# Designing an antibody Fv against a DUF1922 domain-containing protein

The target is a DUF1922 domain-containing protein from Candidatus Bathyarchaeota archaeon: MKASSRKRYGIFRCRKCGGFNLAQLNFKTKTCPYCGARNSLSKVKFLAYASTWRAASEAVRRLKRLNK

The starting Fv, with its heavy chain (HC) and light chain (LC) each numbered sequentially: VH: QVQLLESGGKLVKPGGSLRLSCAASGFTFSRYNMIWIRQAPGKGLEWISYIKRDGSRRIYADSLMGRFTISRDNAKNSLYLQMNSLRTEDTAVYYCARTLPYGSSASDEDDDGGHWGQGTLVTVSS VL: DIVMTQSPLSLPVTPGEPASISCRSSQSLEPERGLSLLEWYLQKPGQSPQLLIYLTEVIISGVPDRFSGSGSGTDFTLKISRVEAEDAGVYYCMQTHNRPYTFGGGTKVEIK

Here is the predicted structure of the unmutated complex.
């Protein structure tokens, strides 16, 4: 995945457990903090993108809250 | 494919009642929070109501003054809006929408976020 | 109610040129933390609206890279770096900071 200044971070659901994950897009994988599964970023479906970690983190927080 | 199809819009006299339905298909309806939004002819969008995926929380625009009730039936994949004491200013196209994209599986329920139905027209006129 | 005021009301644009749409709120949308709860929607001709931007600047998947959002306080902007014909339609901002949630009046983007 090629990161841009507007899409440095991506939000996706873990392929194993469905938990919301935040990943830096210049990496190849993200280990899910909920179930420990290693997700290949080339294979996940991204829901949204952010330019900063803070924006991506806040988006994840809000998505979790909407599901409660 | 994800589909939301509103129905029940028709001509109603002021003071009347009408129930709108929204049939969902192509995704796991019970995993999504749902909203109603309306658009008066030639006007912009107005948020109306929200219901949580399990039905346990419902929120309404204050301008509705308690006249509308949102509900859902997850077994029938359906969302409803009961509209009472209708007024001419309630004339609008009514859309149902699911909130941000969610899925229980990353690949099979994937669709772009913010999916809205095609709308159903409610006309309140003498 | 928080009044959301958009400008311009109509924006004719030549394909390939940039476009900028302003949204101003009657009250501050600054949150206690995080980003302002400000969304952007596009309603293409004959279609229902679709979400483009969440939380002021978070880009929904499937939305082209040419779209970006920014702002804080009472002033928010949607930018399209190089407009394409498919971008025509009415753009709305919406705040979910306070109830009732409110939309802007819309900005119609037309391709010249």
């Amino acid at each position: 995945m090629k990161a841009s200044s507007r899409k440095r971070y991506g939000i996706f659901r873990c392929r194993k457990c469905g938990g919301f994950n935040l990943a830096q897009l210049n990496f190849k994988t993200k280990t899910c903090p909920y179930c420990g599964a290693r997700n290949s970023l080339s294979k996940v479906k991204f829901l949204a993108y952010a330019s900063t970690w803070r924006a991506a983190s806040e988006a994840v927080r809000r998505l979790k809250r909407l599901n409660k | 494919q994800v589909q939301l199809l509103e129905s029940g819009g028709k001509l109603v006299k002021p003071g009347g009642s009408l129930r709108l339905s929204c049939a969902a298909s192509g995704f796991t309806f019970s995993r999504y929070n749902m909203i109603w939004i309306r658009q008066a002819p030639g006007k912009g969008l107005e948020w109306i109501s929200y219901i949580k995926r399990d039905g346990s929380r419902r929120i309404y625009a204050d301008s509705l003054m308690g006249r509308f009730t949102i509900s859902r039936d997850n077994a029938k994949n359906s969302l409803y809006l009961q509209m009472n004491s209708l007024r001419t200013e309630d004339t609008a196209v009514y859309y149902c929408a699911r909130t941000l994209p969610y899925g229980s599986s990353a690949s099979d329920e994937d669709d772009d976020g913010g999916h809205w139905g095609q709308g159903t027209l409610v006309t309140v006129s003498s | 109610d928080i009044v959301m005021t958009q400008s311009p009301l109509s924006l004719p644009v030549t394909p390939g040129e940039p476009a900028s749409i302003s949204c101003r709120s009657s009250q501050s949308l600054e949150p206690e933390r995080g980003l302002s709860l400000l969304e952007w929607y596009l309603q293409k001709p004959g279609q229902s609206p679709q979400l483009l931007i969440y939380l002021t600047e978070v880009i929904i998947s499937g939305v082209p890279d040419r779209f970006s959002g920014s702002g804080s306080g009472t002033d928010f902007t949607l930018k399209i770096s190089r407009v394409e014909a498919e971008d025509a339609g009415v753009y709305y901002c919406m705040q979910t900071h306070n109830r009732p949630y409110t939309f802007g009046g819309g900005t119609k983007v037309e391709i010249k």

All structures and binding effects here are computed rather than measured.

## CDR-H2 and the LC contact surface

How would HC R to H at position 53, with HC E to K at position 109, change engagement with the target? Predicted engagement is about the same, so the starting design remains the template. HC R53 hydrogen-bonds to and rests against target N67, whereas the shorter histidine holds no contact. Neither residue at HC 109 engages the target steadily. The arginine's bonds therefore seem dispensable here.

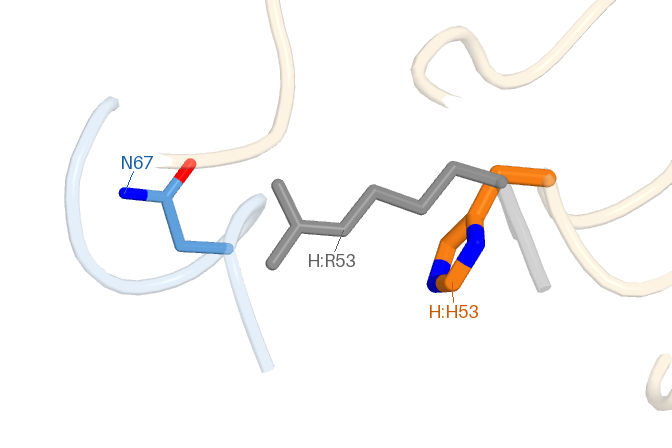
HC R to H at position 53 near target N67, with the old side chain gray, the new one orange and target residues blue. In every panel, a dashed line is a polar contact in that particular model; some don't hold up in repeat predictions, and the text doesn't count them.

What follows from HC R to L at position 53 and LC R to Y at position 33? Predicted binding is greatly reduced, and the template stays. Leucine also loses target N67, while tyrosine keeps contact with target R61 without arginine's like charge. Backbone hydrogen bonds from HC G103 to target R13 and from LC D65 to target R6 vanish. Since the previous step tolerates losing N67, these wider losses may matter more.

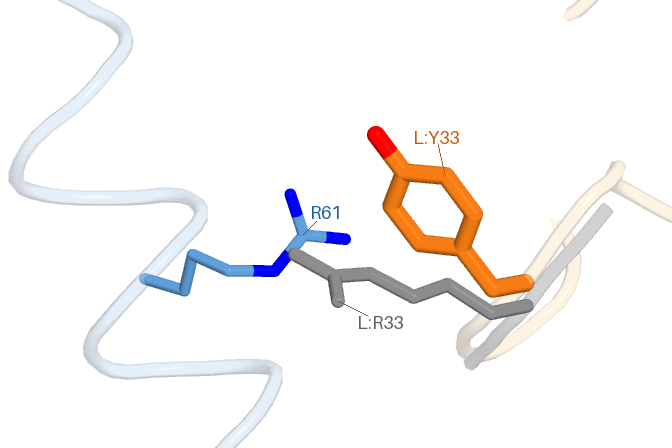
LC R to Y at position 33 beside target R61.

If HC E to K at position 109 and LC S to A at position 61 were the only differences from the template, would binding remain the same? No, it is predicted to increase, and this variant becomes the template. HC K109 gains a backbone hydrogen bond to target K45. LC A61, in CDR-L2, gives up serine's bond to target F46 but keeps its packing and backbone pairing with target L47. The hydroxyl appears unnecessary, though neither substitution can claim the gain alone.

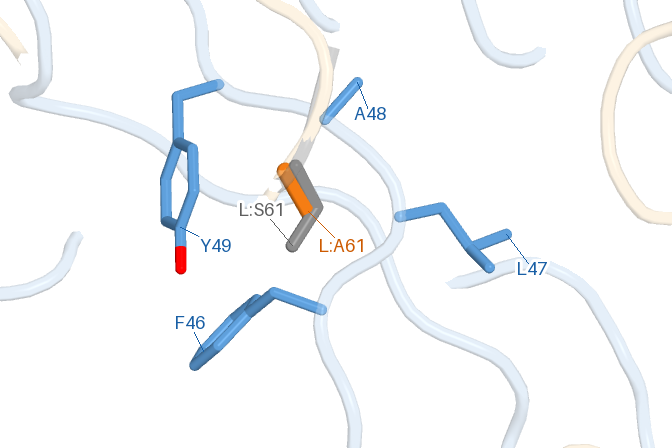
LC S to A at position 61 with target F46, L47, A48 and Y49.

How would LC Y to R at position 54 and LC L to H at position 55 affect engagement? They weaken it greatly in the prediction, and neither is kept. The framework tyrosine grazes target R62 and L66, but arginine finds no stable partner. Leucine lies against the target helix at E58, A59 and R62, and histidine loses E58. Added polarity and positive charge probably suit this arginine-rich helix poorly.

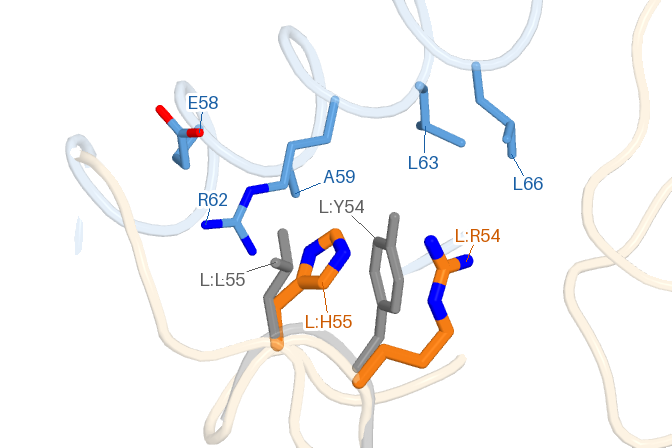
LC Y to R at position 54 and L to H at position 55 with target E58, A59, R62, L63 and L66.

What is the consequence of LC V to T at position 58 and LC I to S at position 60? Predicted binding drops sharply, and the template stands. Valine sits against target A55 and A59, and isoleucine brushes target L47 and A48. Hydroxyl groups plausibly fit these nonpolar surfaces badly, but the variant cannot be placed on the target reliably, so its contacts are unknown.

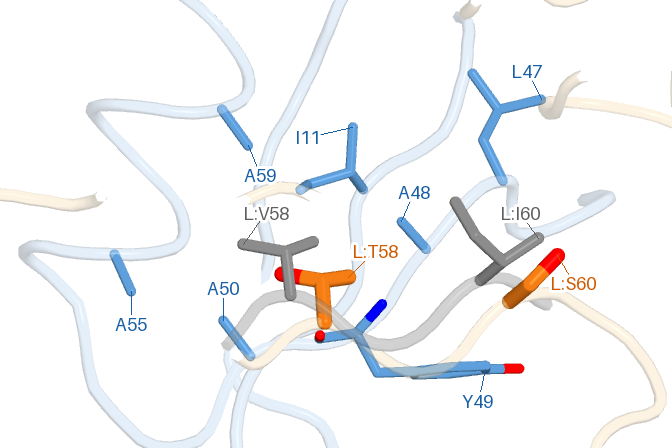
LC V to T at position 58 and I to S at position 60, overlaid on the template's pose near target L47, A48, A55 and A59.

## CDR-H3, CDR-L1 and the CDR-L2 backbone

Would binding remain the same with HC A to R at position 106 and HC D to N at position 108? Yes, roughly, by prediction, and the template is retained. The old residues skim target K45, with alanine also near target R13. The new ones skim target R15, K16 and C17. Such glancing contacts may explain the tolerance, although new contacts elsewhere, including HC P101 with target F20, bring no clear gain.

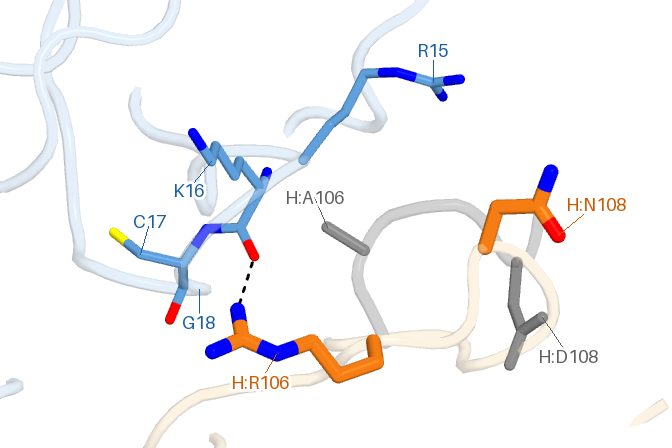
HC A to R at position 106 and D to N at position 108 near target R15 to G18, with the template overlaid on the new pose.

How would HC D to T at position 112 and LC I to V at position 59 change engagement? They are predicted to weaken it and are dropped. Threonine loses aspartate's faint contact with target K45. Valine preserves the backbone pairing with target Y49, though LC V63 loses its bond to target K7. Removing negative charge near a basic surface is one possible cause.

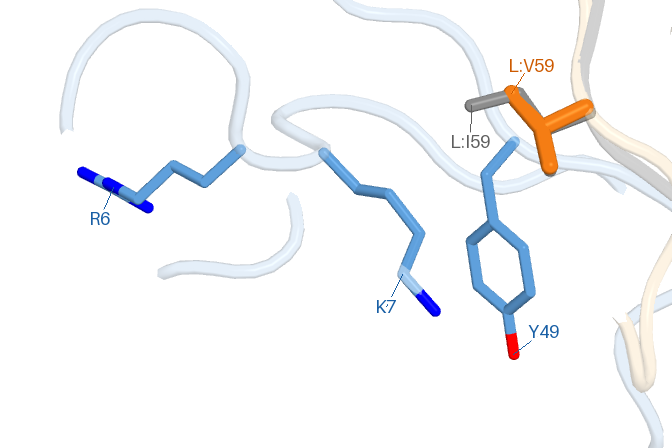
LC I to V at position 59 with target R6, K7 and Y49.

What do HC G to D at position 103 and LC L to Q at position 37 do to binding? They reduce it in the model, so the template holds. Glutamine keeps leucine's contact with target R62 and adds a hydrogen bond. Aspartate, however, loses glycine's backbone bond to target R13 and only grazes R13, F20 and N67. The loop may need glycine's flexibility more than an acid here.

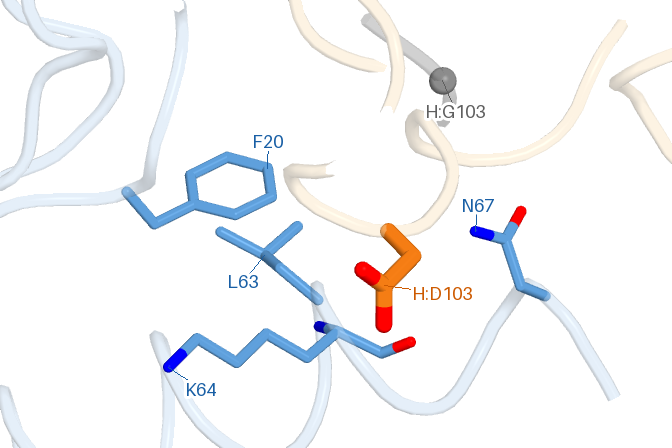
HC G to D at position 103 near target F20, L63, K64 and N67, with the template overlaid on the new pose.

With HC D to N at position 112 and LC L to W at position 35, would binding stay level? No, it is predicted to decrease, and both are discarded. Tryptophan extends leucine's contact with target A55 to R54 and E58, so broader coverage is no guarantee of improvement. Asparagine trades a light touch on target K45 for one on L47. Both variants neutralising HC D112 fare worse, suggesting that its charge helps, though neither isolates it.

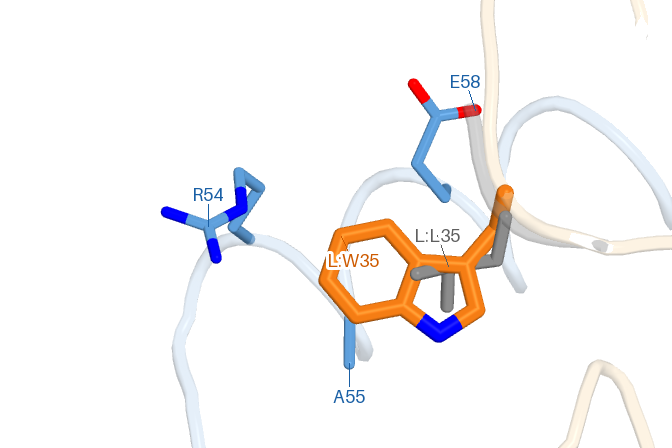
LC L to W at position 35 with target R54, A55 and E58.

How would HC N to H at position 33, HC Y to R at position 102 and LC I to L at position 59 alter engagement? Predicted engagement hardly moves, nor does the template. HC 33 shifts its faint contact from target L66 to N67. Arginine exchanges tyrosine's packing on target F20 and N67 for packing and a hydrogen bond at L66. Leucine keeps the pairing with target Y49 and reaches K7. These exchanges may balance out.

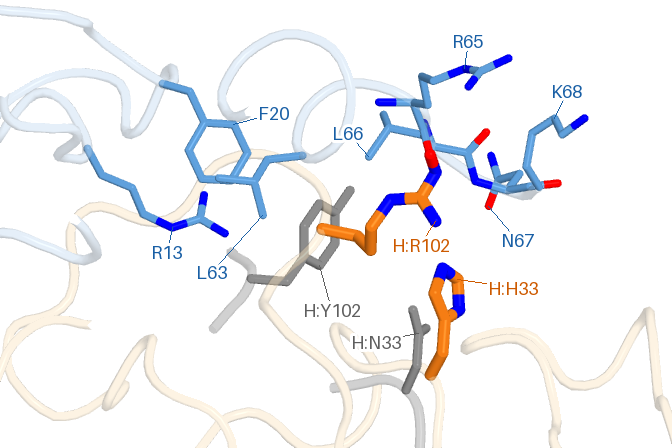
HC N to H at position 33 and Y to R at position 102 with target R13, F20, L66 and N67.

What results from HC D to Q at position 110 and LC I to K at position 59? Predicted binding is much lower, and neither carries forward. Glutamine brushes target K45 as aspartate does, and lysine retains the pairing with target Y49, but LC S68 loses target R6. Removing an acid and adding a base near target R6 and K7 probably worsens the charge match.

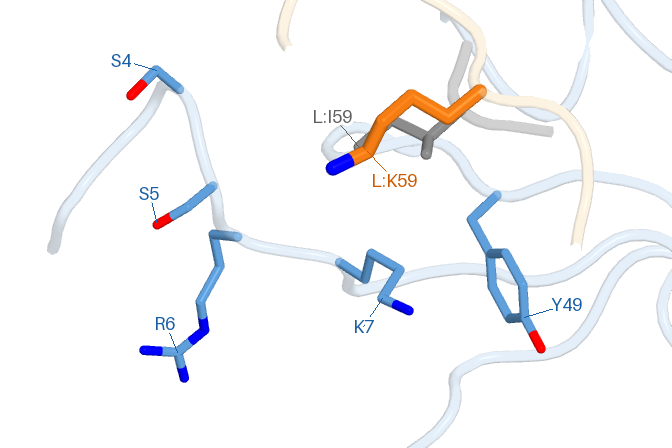
LC I to K at position 59 with target S4, S5, R6, K7 and Y49.

## Around target R13 and the helix

Would HC P to V at position 101 and LC R to S at position 33 leave binding as it is? No, it is predicted to rise, making this the new template. Proline contacts target L47, whereas valine nestles against target F20, L63 and L66 and bonds to N67 through its backbone. HC D111 also gains a salt bridge to target K45. Serine lightly meets target E58, R61 and R62, replacing an arginine with no steady contact. Better hydrophobic fit and less positive charge could both contribute.

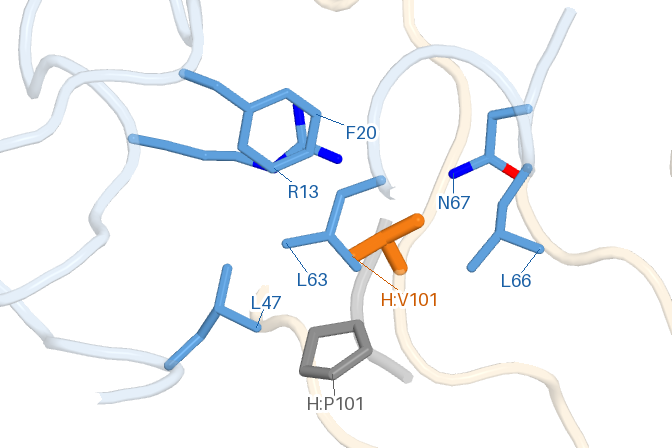
HC P to V at position 101 with target R13, F20, L47, L63, L66 and N67.

How would HC Y to R at position 102 and LC A to S at position 61 change engagement? They leave predicted engagement about equal and are not adopted. Arginine keeps tyrosine's backbone bonds to target R13 and N67 but brings a like charge near R13. Serine restores the bond to target F46. The effects may cancel, or both positions may work mainly through their backbones.

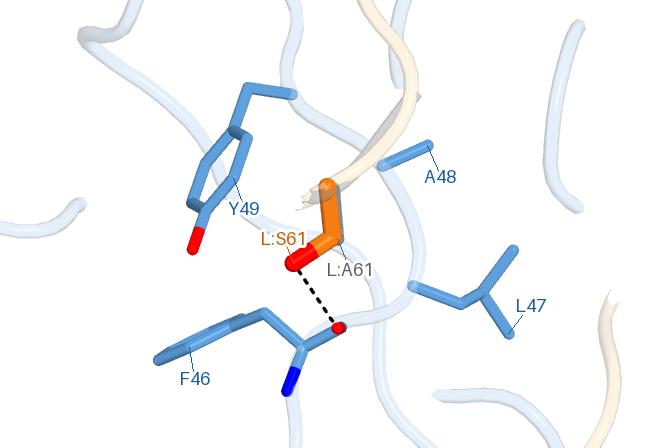
LC A to S at position 61 with target F46, L47, A48 and Y49.

What is the effect of HC T to D at position 99, HC L to F at position 100 and LC I to V at position 59? Predicted binding falls steeply, so the template stays. Aspartate loses threonine's slight contact with target N67. Leucine packs against target L47 and L63, but phenylalanine only grazes L63. Valine keeps target Y49 yet loses R6 and K7. HC V101 also leaves target F20 and the HC D111 salt bridge breaks, suggesting a disturbed CDR-H3.

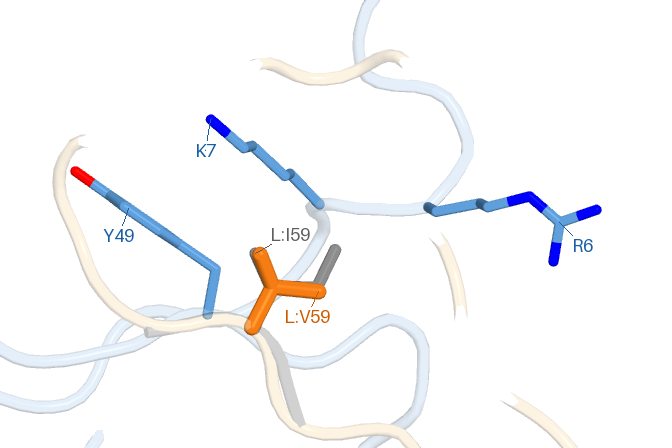
LC I to V at position 59 beside target R6, K7 and Y49.

If HC N to H at position 33, HC Y to G at position 102 and LC P to L at position 31 were introduced, would binding remain the same? No, it is predicted to increase, and all three enter the template. Histidine bonds to the backbone of target L66 and K68, where asparagine bonds to L66 and N67. Glycine sheds tyrosine's packing but keeps the backbone bond to target R13, while HC G103 takes over the bond to N67. Leucine lies against target E58 and R62, where proline only brushes R62. A more flexible loop and fuller helix contact may share the credit.

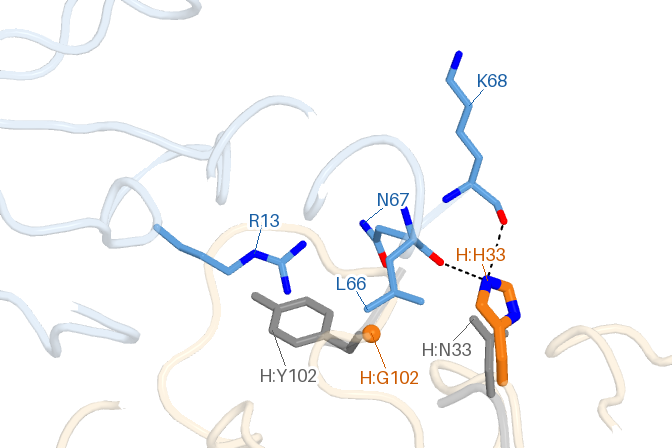
HC N to H at position 33 and Y to G at position 102 with target R13, L66, N67 and K68.

How would HC H to E at position 33 and HC D to W at position 111 affect engagement? They weaken it in the prediction and are set aside. Glutamate loses histidine's bonds to target L66 and K68, plausibly because it cannot donate to backbone carbonyls. Tryptophan reaches target L47 and L63 but forfeits the K45 salt bridge, and HC L100 loses target L63.

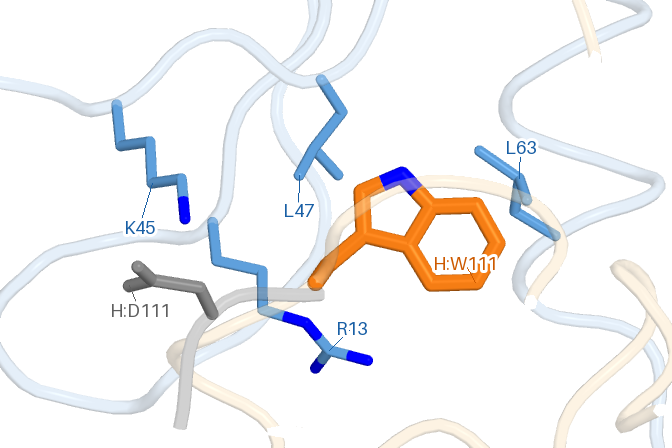
HC D to W at position 111 with target R13, K45, L47 and L63.

What comes of HC D to L at position 108 and LC L to Y at position 55? Predicted binding is greatly reduced, and the template is unchanged. Leucine contacts target R13 and R15, where aspartate has no steady partner. Tyrosine keeps the helix contacts and adds a hydrogen bond to target E58. However, LC L31 loses E58, and the salt bridge to target R13 passes from HC D112 to HC D111. Crowding or lost negative charge may be responsible, but the contacts do not settle it.

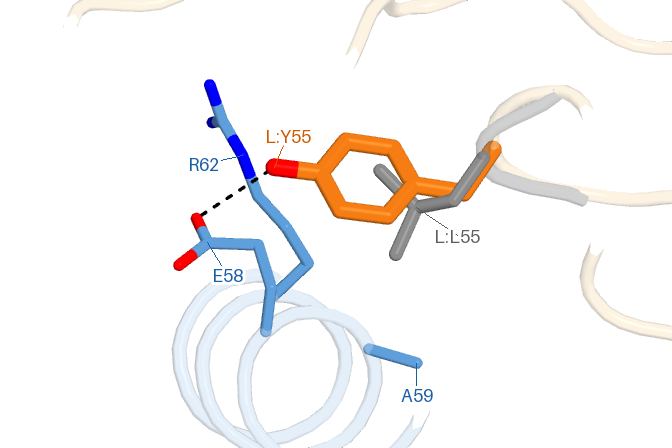
LC L to Y at position 55 with target E58, A59 and R62.

## What the target wants from a binder

The best design has a confidently modelled interface and is predicted to bind far better than the start. It carries HC H33, V101, G102 and K109 with LC L31, S33 and A61: VH: QVQLLESGGKLVKPGGSLRLSCAASGFTFSRYHMIWIRQAPGKGLEWISYIKRDGSRRIYADSLMGRFTISRDNAKNSLYLQMNSLRTEDTAVYYCARTLVGGSSASDKDDDGGHWGQGTLVTVSS VL: DIVMTQSPLSLPVTPGEPASISCRSSQSLELESGLSLLEWYLQKPGQSPQLLIYLTEVIIAGVPDRFSGSGSGTDFTLKISRVEAEDAGVYYCMQTHNRPYTFGGGTKVEIK

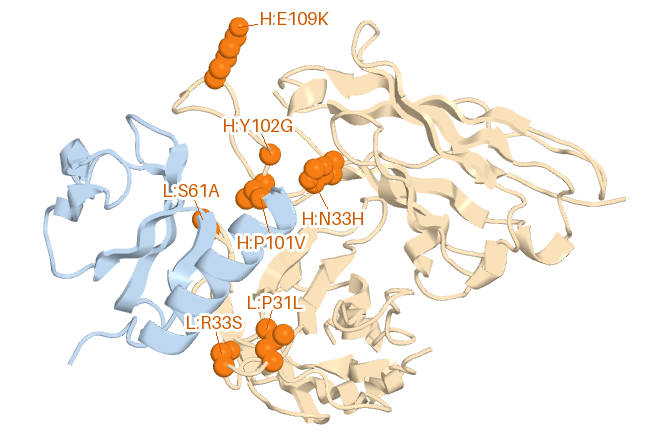
The final complex, with the target pale blue, the binder pale orange and side chains that differ from the start as orange spheres.

The predictions favor compact hydrophobic residues at HC 100 and 101 against target F20, L63 and L66, followed by glycines whose backbones bond to target R13 and N67. They also favor a hydrogen-bond donor at HC 33 for the end of the helix, and aspartates at HC 111 and 112 for target K45 and R13.

Along the helix, the preferred surface combines LC L31, L35, L37, Y54, L55 and V58 with a small polar residue at LC 33. LC 59 and 61 pair through their backbones with target Y49 and L47, accepting isoleucine or leucine at 59 and alanine or serine at 61.

Because the substitutions come in groups, these preferences are inferences. The predictions argue against making the LC hydrophobic patch polar, placing lysine near target R6 and K7, neutralising HC D111 or D112, and putting larger aromatics at HC 100 or at LC 35 and 55.